The target is an HTH hxlR-type domain-containing protein from Actinomycetes.

Target sequence: MSQASARVNGMSVFDPECTSRSVLEHATGRWGSLALAALTDGPLRFAEVRRAVNGISDRMLSQTLQRLHSDGLISRTELSTIPPRVEYELTGIGRPIADRIVDLIDAIYEQLPAIVTHQRSRDQAESGNPVEAGQL

Starting binder: HLTPEERTKALQQELEYLEWYYDNAISIAQDIKEKPGLYTQAEKERNRQDIISAAAEIAEVKRKLA

Predicted structure:
Amino acid sequence: MSQASARVNGMSVFDPECTSRSVLEHATGRWGSLALAALTDGPLRFAEVRRAVNGISDRMLSQTLQRLHSDGLISRTELSTIPPRVEYELTGIGRPIADRIVDLIDAIYEQLPAIVTHQRSRDQAESGNPVEAGQL
Amino acid sequence: HLTPEERTKALQQELEYLEWYYDNAISIAQDIKEKPGLYTQAEKERNRQDIISAAAEIAEVKRKLA
């Protein structure tokens, strides 16, 4: 049994109903991973996170940040109340998780030439011009 | 099918989300006022519409909870 399948306090990421699974999904999801990575260089205002994640809607970003906050991975500080201005920052719980996400991104960058080469050869085989597919 | 208690809890969770979203939208409106050059006209108009939409959604959820 791999270490990834081990239980921690009776929880396993391979159990779809465990909190550990839910936290994993929030932290590694399409937007959660990018939001956590964006915060590794220090606190950001909502608009700054939005620009860093690029392509996310304000609704989706607000939802993403709320999930991460509910998990205790980020803190939200209201810098003023009139008008409201908010700042987000990694917590002591969230920092180690965000650092591992940055490590994952770095691993992707290291393998990117091979990934792109593989994708190009698959795309050529699967999307082959009907004329080219007929030649085989 | 939701029980009455489950329906109320779901509406309360939706309200919490919408209030977070509304506050974030208002804080963007303030950032637009302070740093207008960082925003396109489309982004400014979207922010205005998002504030109006969120306020309407909040009012509707509050009505369902009443």

Every structure and binding outcome here comes from computation, and none has been measured.

## Step 1: Y21D

With Y21D, the binder ranks about level with the starting design, which remains the reference, the best design so far. Binder Tyr21, in helix 1, lies against target Asp58, Arg59 and Ser62, whereas the short aspartate only grazes target Ser62 and Gln66. The salt bridge from binder Glu57 to target Arg59 also disappears. The contacts do not explain why these losses are tolerated.

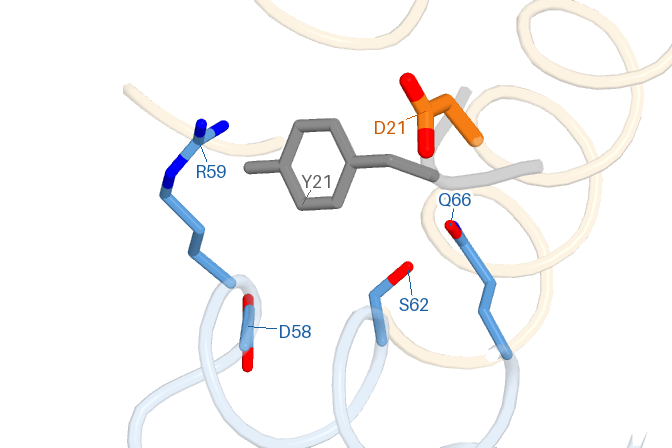
Y21D beside target Asp58, Arg59, Ser62 and Gln66, with the old side chain gray, the new one orange and target residues blue. The close-ups each come from a single predicted structure, whose polar contacts are dashed; the text goes by what most predictions agree on, which may be fewer bonds.

## Step 2: Y17F

Y17F sends computed binding sharply up and becomes the reference. In helix 1, binder Tyr17 hydrogen-bonds to the backbone of target Arg59 and rests on Gln63. Phenylalanine gives up that bond but lies across target Arg59, Ser62, Gln63 and Gln66. Without a hydroxyl to accommodate, the ring probably settles better against the carbon portions of these polar residues.

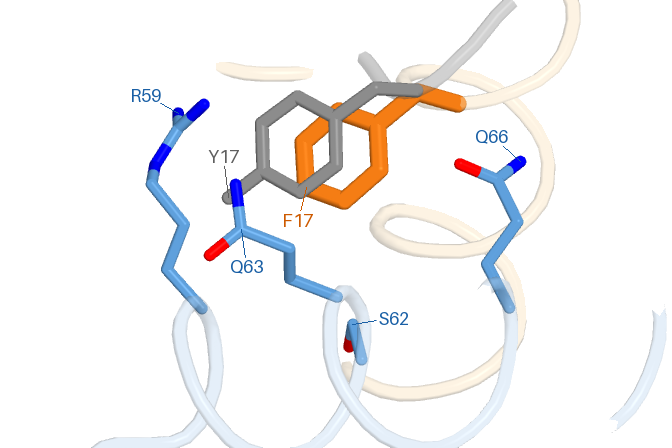
Y17F with target Arg59, Ser62, Gln63 and Gln66.

## Step 3: W20N and Y39D

Combining W20N and Y39D is expected to give a much weaker binder, so neither is kept. Binder Trp20, in helix 1, covers target Leu65, Gln66, His69, Arg76 and Tyr88, while asparagine reaches only Arg76. In the binder's loop, Asp39 replaces a glancing tyrosine contact with a salt bridge to target Arg50. Losing the broad aromatic surface is the likely cost, though the substitutions are not separated.

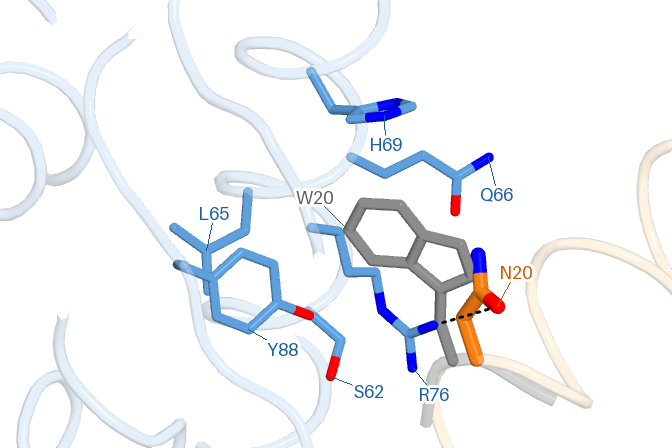
W20N with target Leu65, Gln66, His69, Arg76 and Tyr88.

## Step 4: W20F and I28E

W20F with I28E leaves computed binding about where it is, and the reference stands. Binder Phe20 covers much of the tryptophan's patch, losing target His69 and adding Ser62. Further along helix 1, binder Ile28 sits against target Phe46, Ala47 and Arg50. Glutamate instead pairs with Arg50 but approaches the target's negative Asp58, so attraction and repulsion may offset each other.

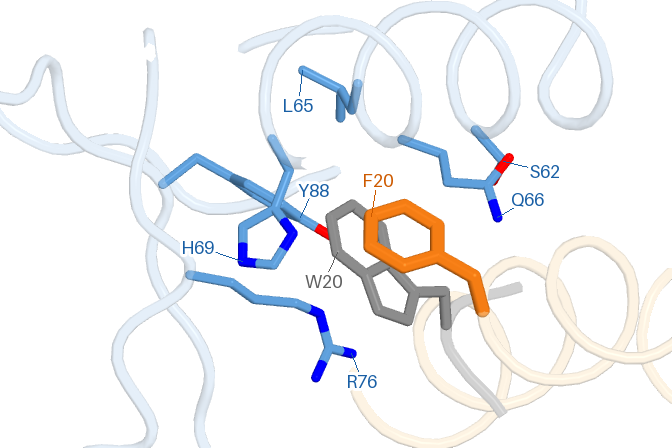
W20F among target Ser62, Leu65, Gln66, His69, Arg76 and Tyr88.

## Step 5: Y21Q

The Y21Q variant ranks lower and is set aside. Glutamine only brushes the target where the ring rests on Asp58 and Arg59. Binder Phe17 also loses target Ser62, and binder Glu57 loses its bridge to Arg59. Since aspartate is tolerated here in step 1, before Y17F, ring loss alone is an incomplete explanation.

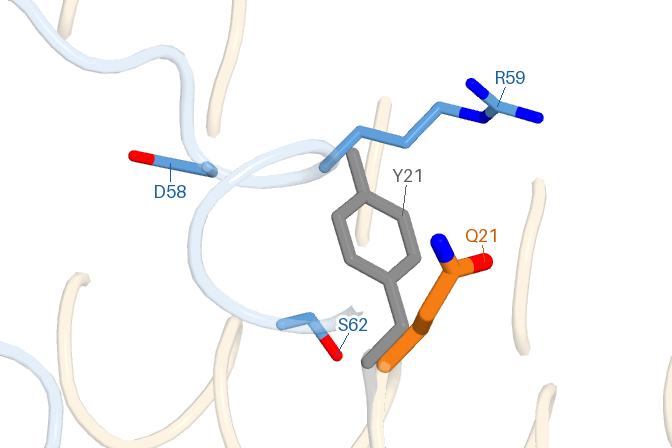
Y21Q near target Asp58, Arg59 and Ser62.

## Step 6: I28L

I28L is expected to make a stronger binder and is carried forward. Leucine meets the same target residues as isoleucine: Phe46, Ala47 and Arg50. Elsewhere, binder Trp20 gains hydrogen bonds with target Ser62 and Arg76, while binder Asp23, Asp31 and Glu34 lose salt bridges. Moving the side chain's branch point may let helix 1 seat more favorably.

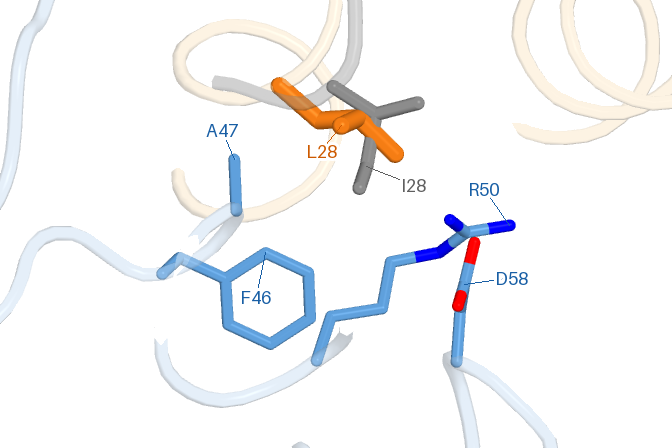
I28L with target Phe46, Ala47, Arg50 and Asp58.

## Step 7: E43M and E57R

Computed binding goes far down with E43M and E57R, both in helix 2, and the reference is unchanged. Binder Glu43 and Glu57 form salt bridges with target Arg50 and Arg59, respectively. Met43 scarcely reaches Arg50, and Arg57 finds no lasting partner. Removing acids and adding a positive charge plausibly suits this arginine-rich surface poorly, but neither substitution is tested alone.

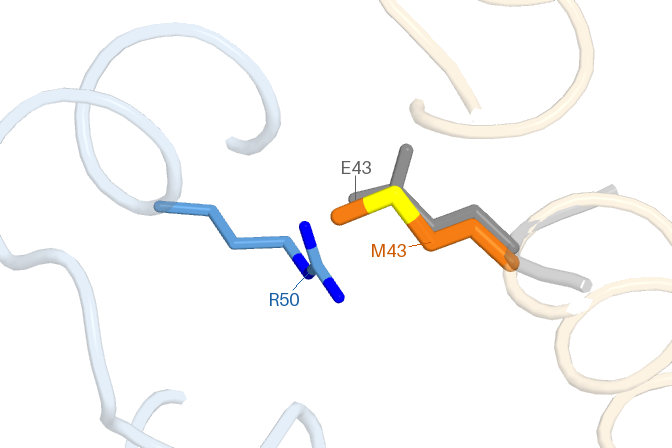
E43M opposite target Arg50.

## Step 8: N24F and I26Q

The pair N24F and I26Q ranks far lower and is dropped. In the reference, binder Asn24, midway along helix 1, touches target Phe46 and hydrogen-bonds to Ser62, Arg76 and Tyr88, while binder Ile26 leans on target Pro84. The variant cannot be placed reliably, so its contacts are unknown. A bulky ring unable to make asparagine's hydrogen bonds is one plausible cause.

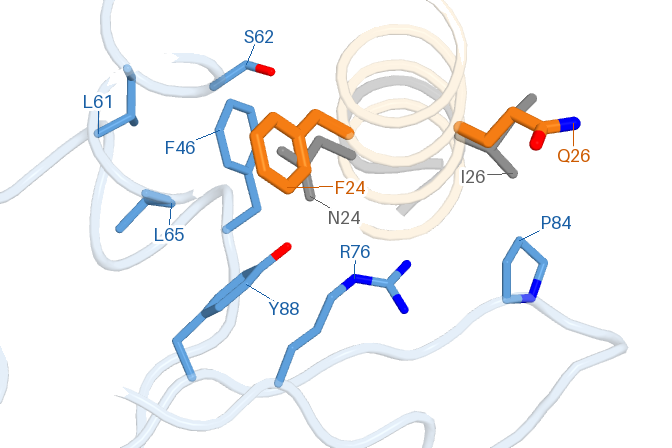
N24F and I26Q with target Phe46, Ser62, Arg76, Pro84 and Tyr88.

## Step 9: F17T and D23S

Together, F17T and D23S yield a weaker predicted binder, so the reference holds. Binder Thr17 hydrogen-bonds to target Gln66 but gives up the ring's broad contact. Binder Ser23 hydrogen-bonds to target Arg76, which Asp23 only skims, and binder Trp20 loses the bonds gained in step 6. The new polar contacts apparently fail to repay these losses.

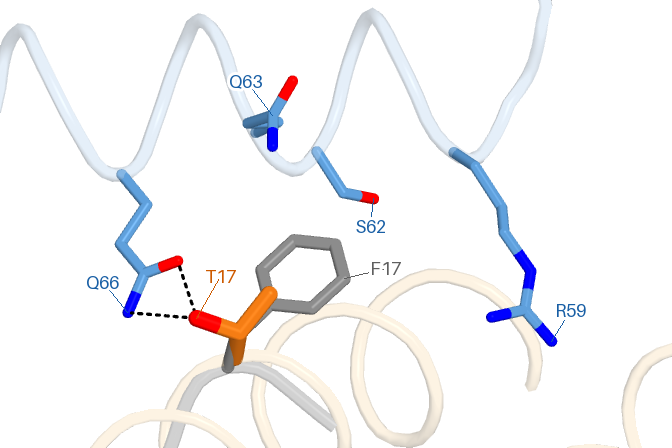
F17T beside target Arg59, Ser62, Gln63 and Gln66.

## Step 10: D23T and A25L

With D23T and A25L in helix 1, computed binding goes up, and both enter the reference. Binder Thr23 settles against target Arg76 more fully than aspartate does. Binder Leu25 just reaches target Asp58, where alanine has no stable contact, and binder Asp31 switches its salt bridge from target Arg45 to Arg51. Closer packing may account for the gain, which belongs to the pair.

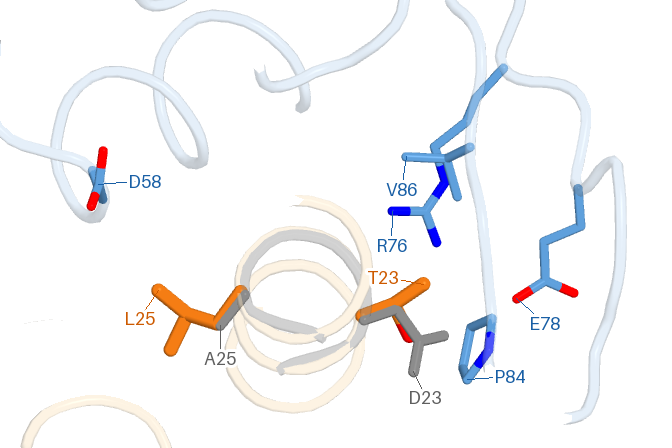
D23T and A25L with target Asp58, Arg76 and Pro84.

## Step 11: I26T and E43H

I26T plus E43H makes little difference to the ranking and is not adopted. Binder Thr26, branched like isoleucine, preserves the contact with target Pro84. Binder His43 loses the glutamate's salt bridge to target Arg50, suggesting that this bridge is dispensable, although new packing by binder Leu25 and Gln30 could compensate.

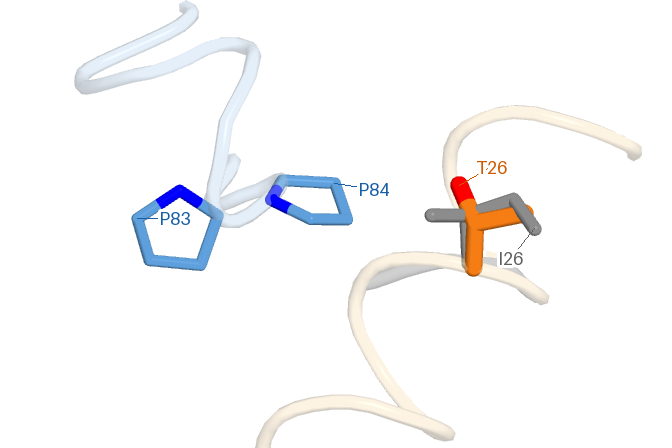
I26T next to target Pro83 and Pro84.

## Step 12: W20F

On its own, W20F is expected to bind about as well as the reference, which keeps tryptophan. Phenylalanine loses target His69 and the hydrogen bond to the backbone of Ser62, yet still covers Ser62, Leu65, Gln66, Arg76 and Tyr88. An aromatic face seems to matter more here than tryptophan's ring NH.

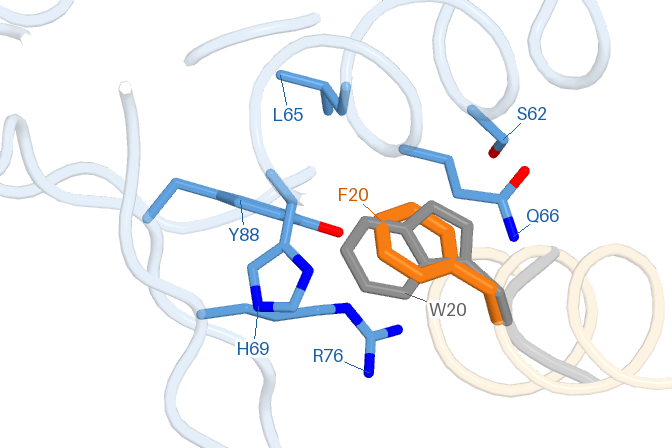
W20F against target Ser62, Leu65, Gln66, His69, Arg76 and Tyr88.

## Step 13: N47H

The ranking holds steady with N47H, so the reference stays. Binder Asn47, in helix 2, has no consistent target contact, and histidine merely grazes target Asp58. Binder Glu43 loses its bridge to target Arg50, again without evident cost.

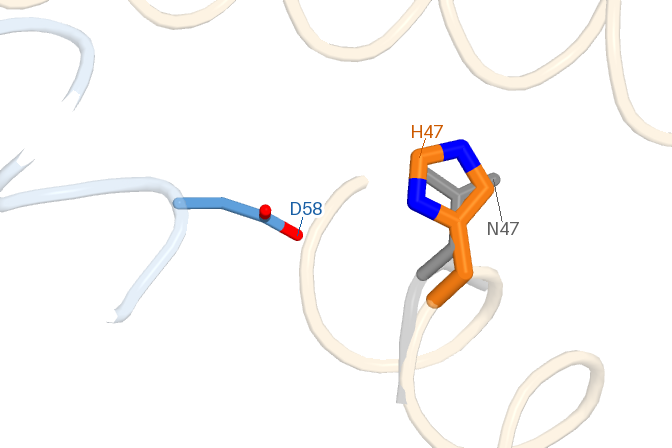
N47H near target Asp58.

## Step 14: Y21F and L28S

Y21F and L28S together leave computed binding essentially unchanged and are not retained. Binder Phe21 keeps tyrosine's contacts with target Asp58, Arg59 and Ser62. Small, polar Ser28 retains only a trace of leucine's contact with target Phe46 and Ala47. Added packing by binder Thr23 and Leu25 may make up the difference.

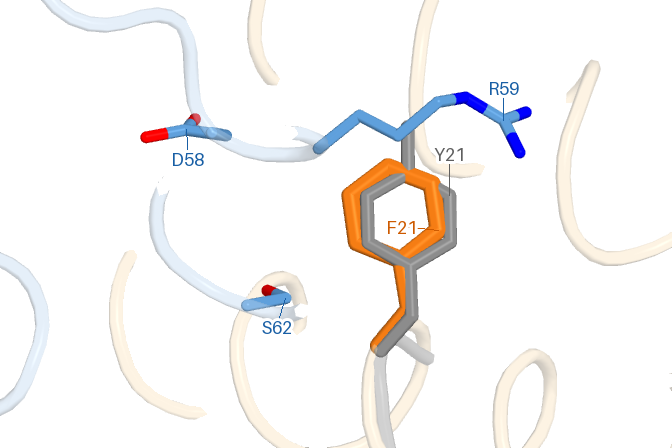
Y21F with target Asp58, Arg59 and Ser62.

## Step 15: E16Q

E16Q ranks alongside the reference and does not replace it. At this binder position in helix 1, glutamate and glutamine both make only marginal contact with target Gln66, so the charge appears unimportant.

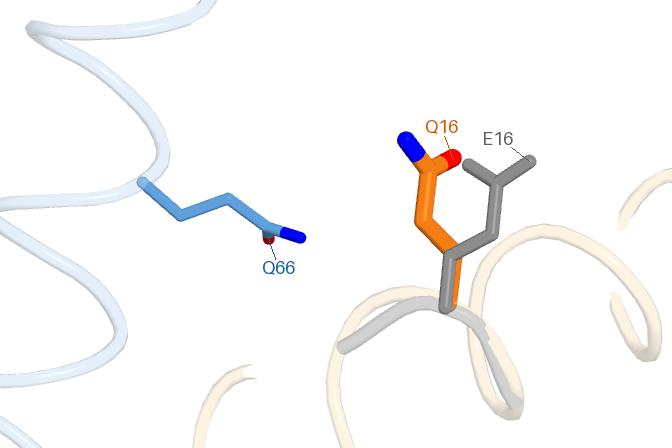
E16Q beside target Gln66.

## Step 16: S27K and D31L

A design carrying S27K and D31L is expected to be a far weaker binder and is discarded. In helix 1 of the reference, Ser27 hydrogen-bonds to the backbone of target Val86, while binder Asp31 touches target Ala47 and pairs with Arg51. The variant's placement is too uncertain to assign contacts. Lysine may crowd the serine's site, and leucine cannot form a salt bridge; either could contribute.

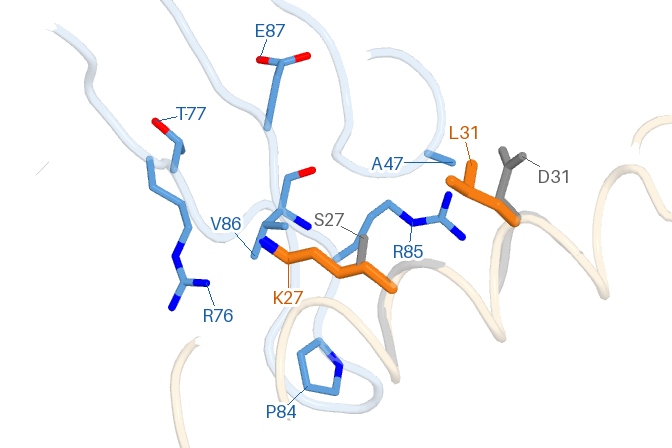
S27K and D31L, overlaid on the earlier design's pose, with target Ala47, Arg76, Pro84, Arg85 and Val86.

## Step 17: E16D and E43Q

Computed binding hardly moves with E16D and E43Q, and neither is carried forward. Binder Asp16 skims target Gln66 much as glutamate does. Binder Gln43 trades the salt bridge to target Arg50 for a faint contact. This tolerance at position 43 casts suspicion on E57R in step 7, without isolating it.

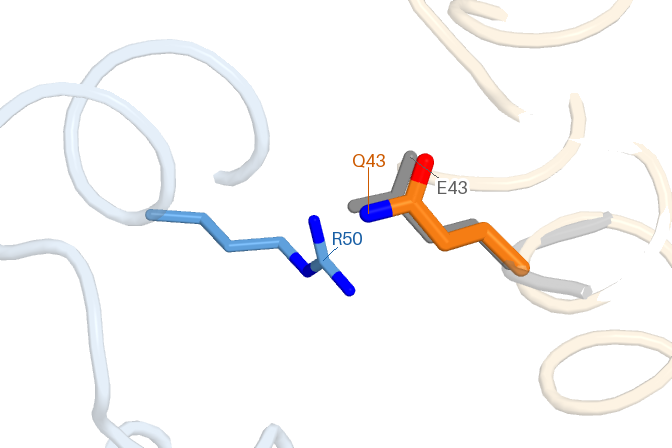
E43Q facing target Arg50.

## What the predictions favor

The best design overall is the reference from step 10, carrying Y17F, D23T, A25L and I28L. It ranks far higher than the start, and its interface is predicted with confidence.

Final binder: HLTPEERTKALQQELEFLEWYYTNLISLAQDIKEKPGLYTQAEKERNRQDIISAAAEIAEVKRKLA

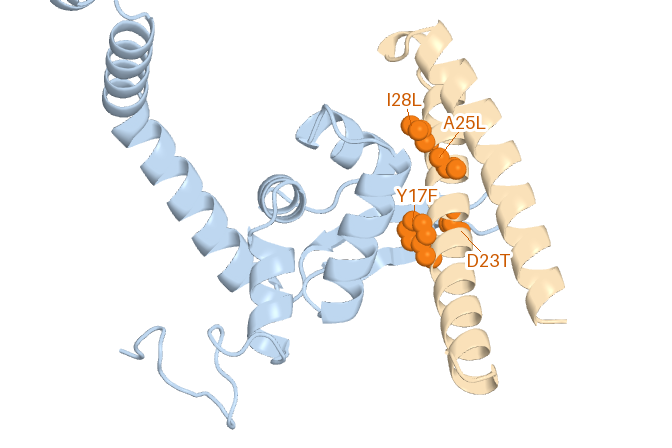
The final complex, with the target pale blue, the binder pale orange and side chains that differ from the start as orange spheres.

The predictions favor an interface carried by binder helix 1. Position 17 does best with phenylalanine, lying along the target helix from Arg59 to Gln66. Position 20 accepts tryptophan or phenylalanine over target Leu65, Arg76 and Tyr88. At binder position 21, a ring preserves contact with target Asp58 and Arg59, though it is not always required. Leucine outranks isoleucine at 28, near target Phe46, yet polar replacements are tolerated in paired substitutions. Binder Thr23 and Leu25 are favored together.

Among the binder's polar residues, the predictions support keeping compact hydrogen-bonding side chains at 24 and 27, and acids at 31 and 57 facing target Arg51 and Arg59. That evidence comes from paired substitutions, while binder positions 16, 43 and 47 appear more forgiving. The changes to avoid are small polar residues at 17 or 20, glutamine at 21, bulky residues at 24 or 27, and a positive charge at 57 opposite the target's Arg59.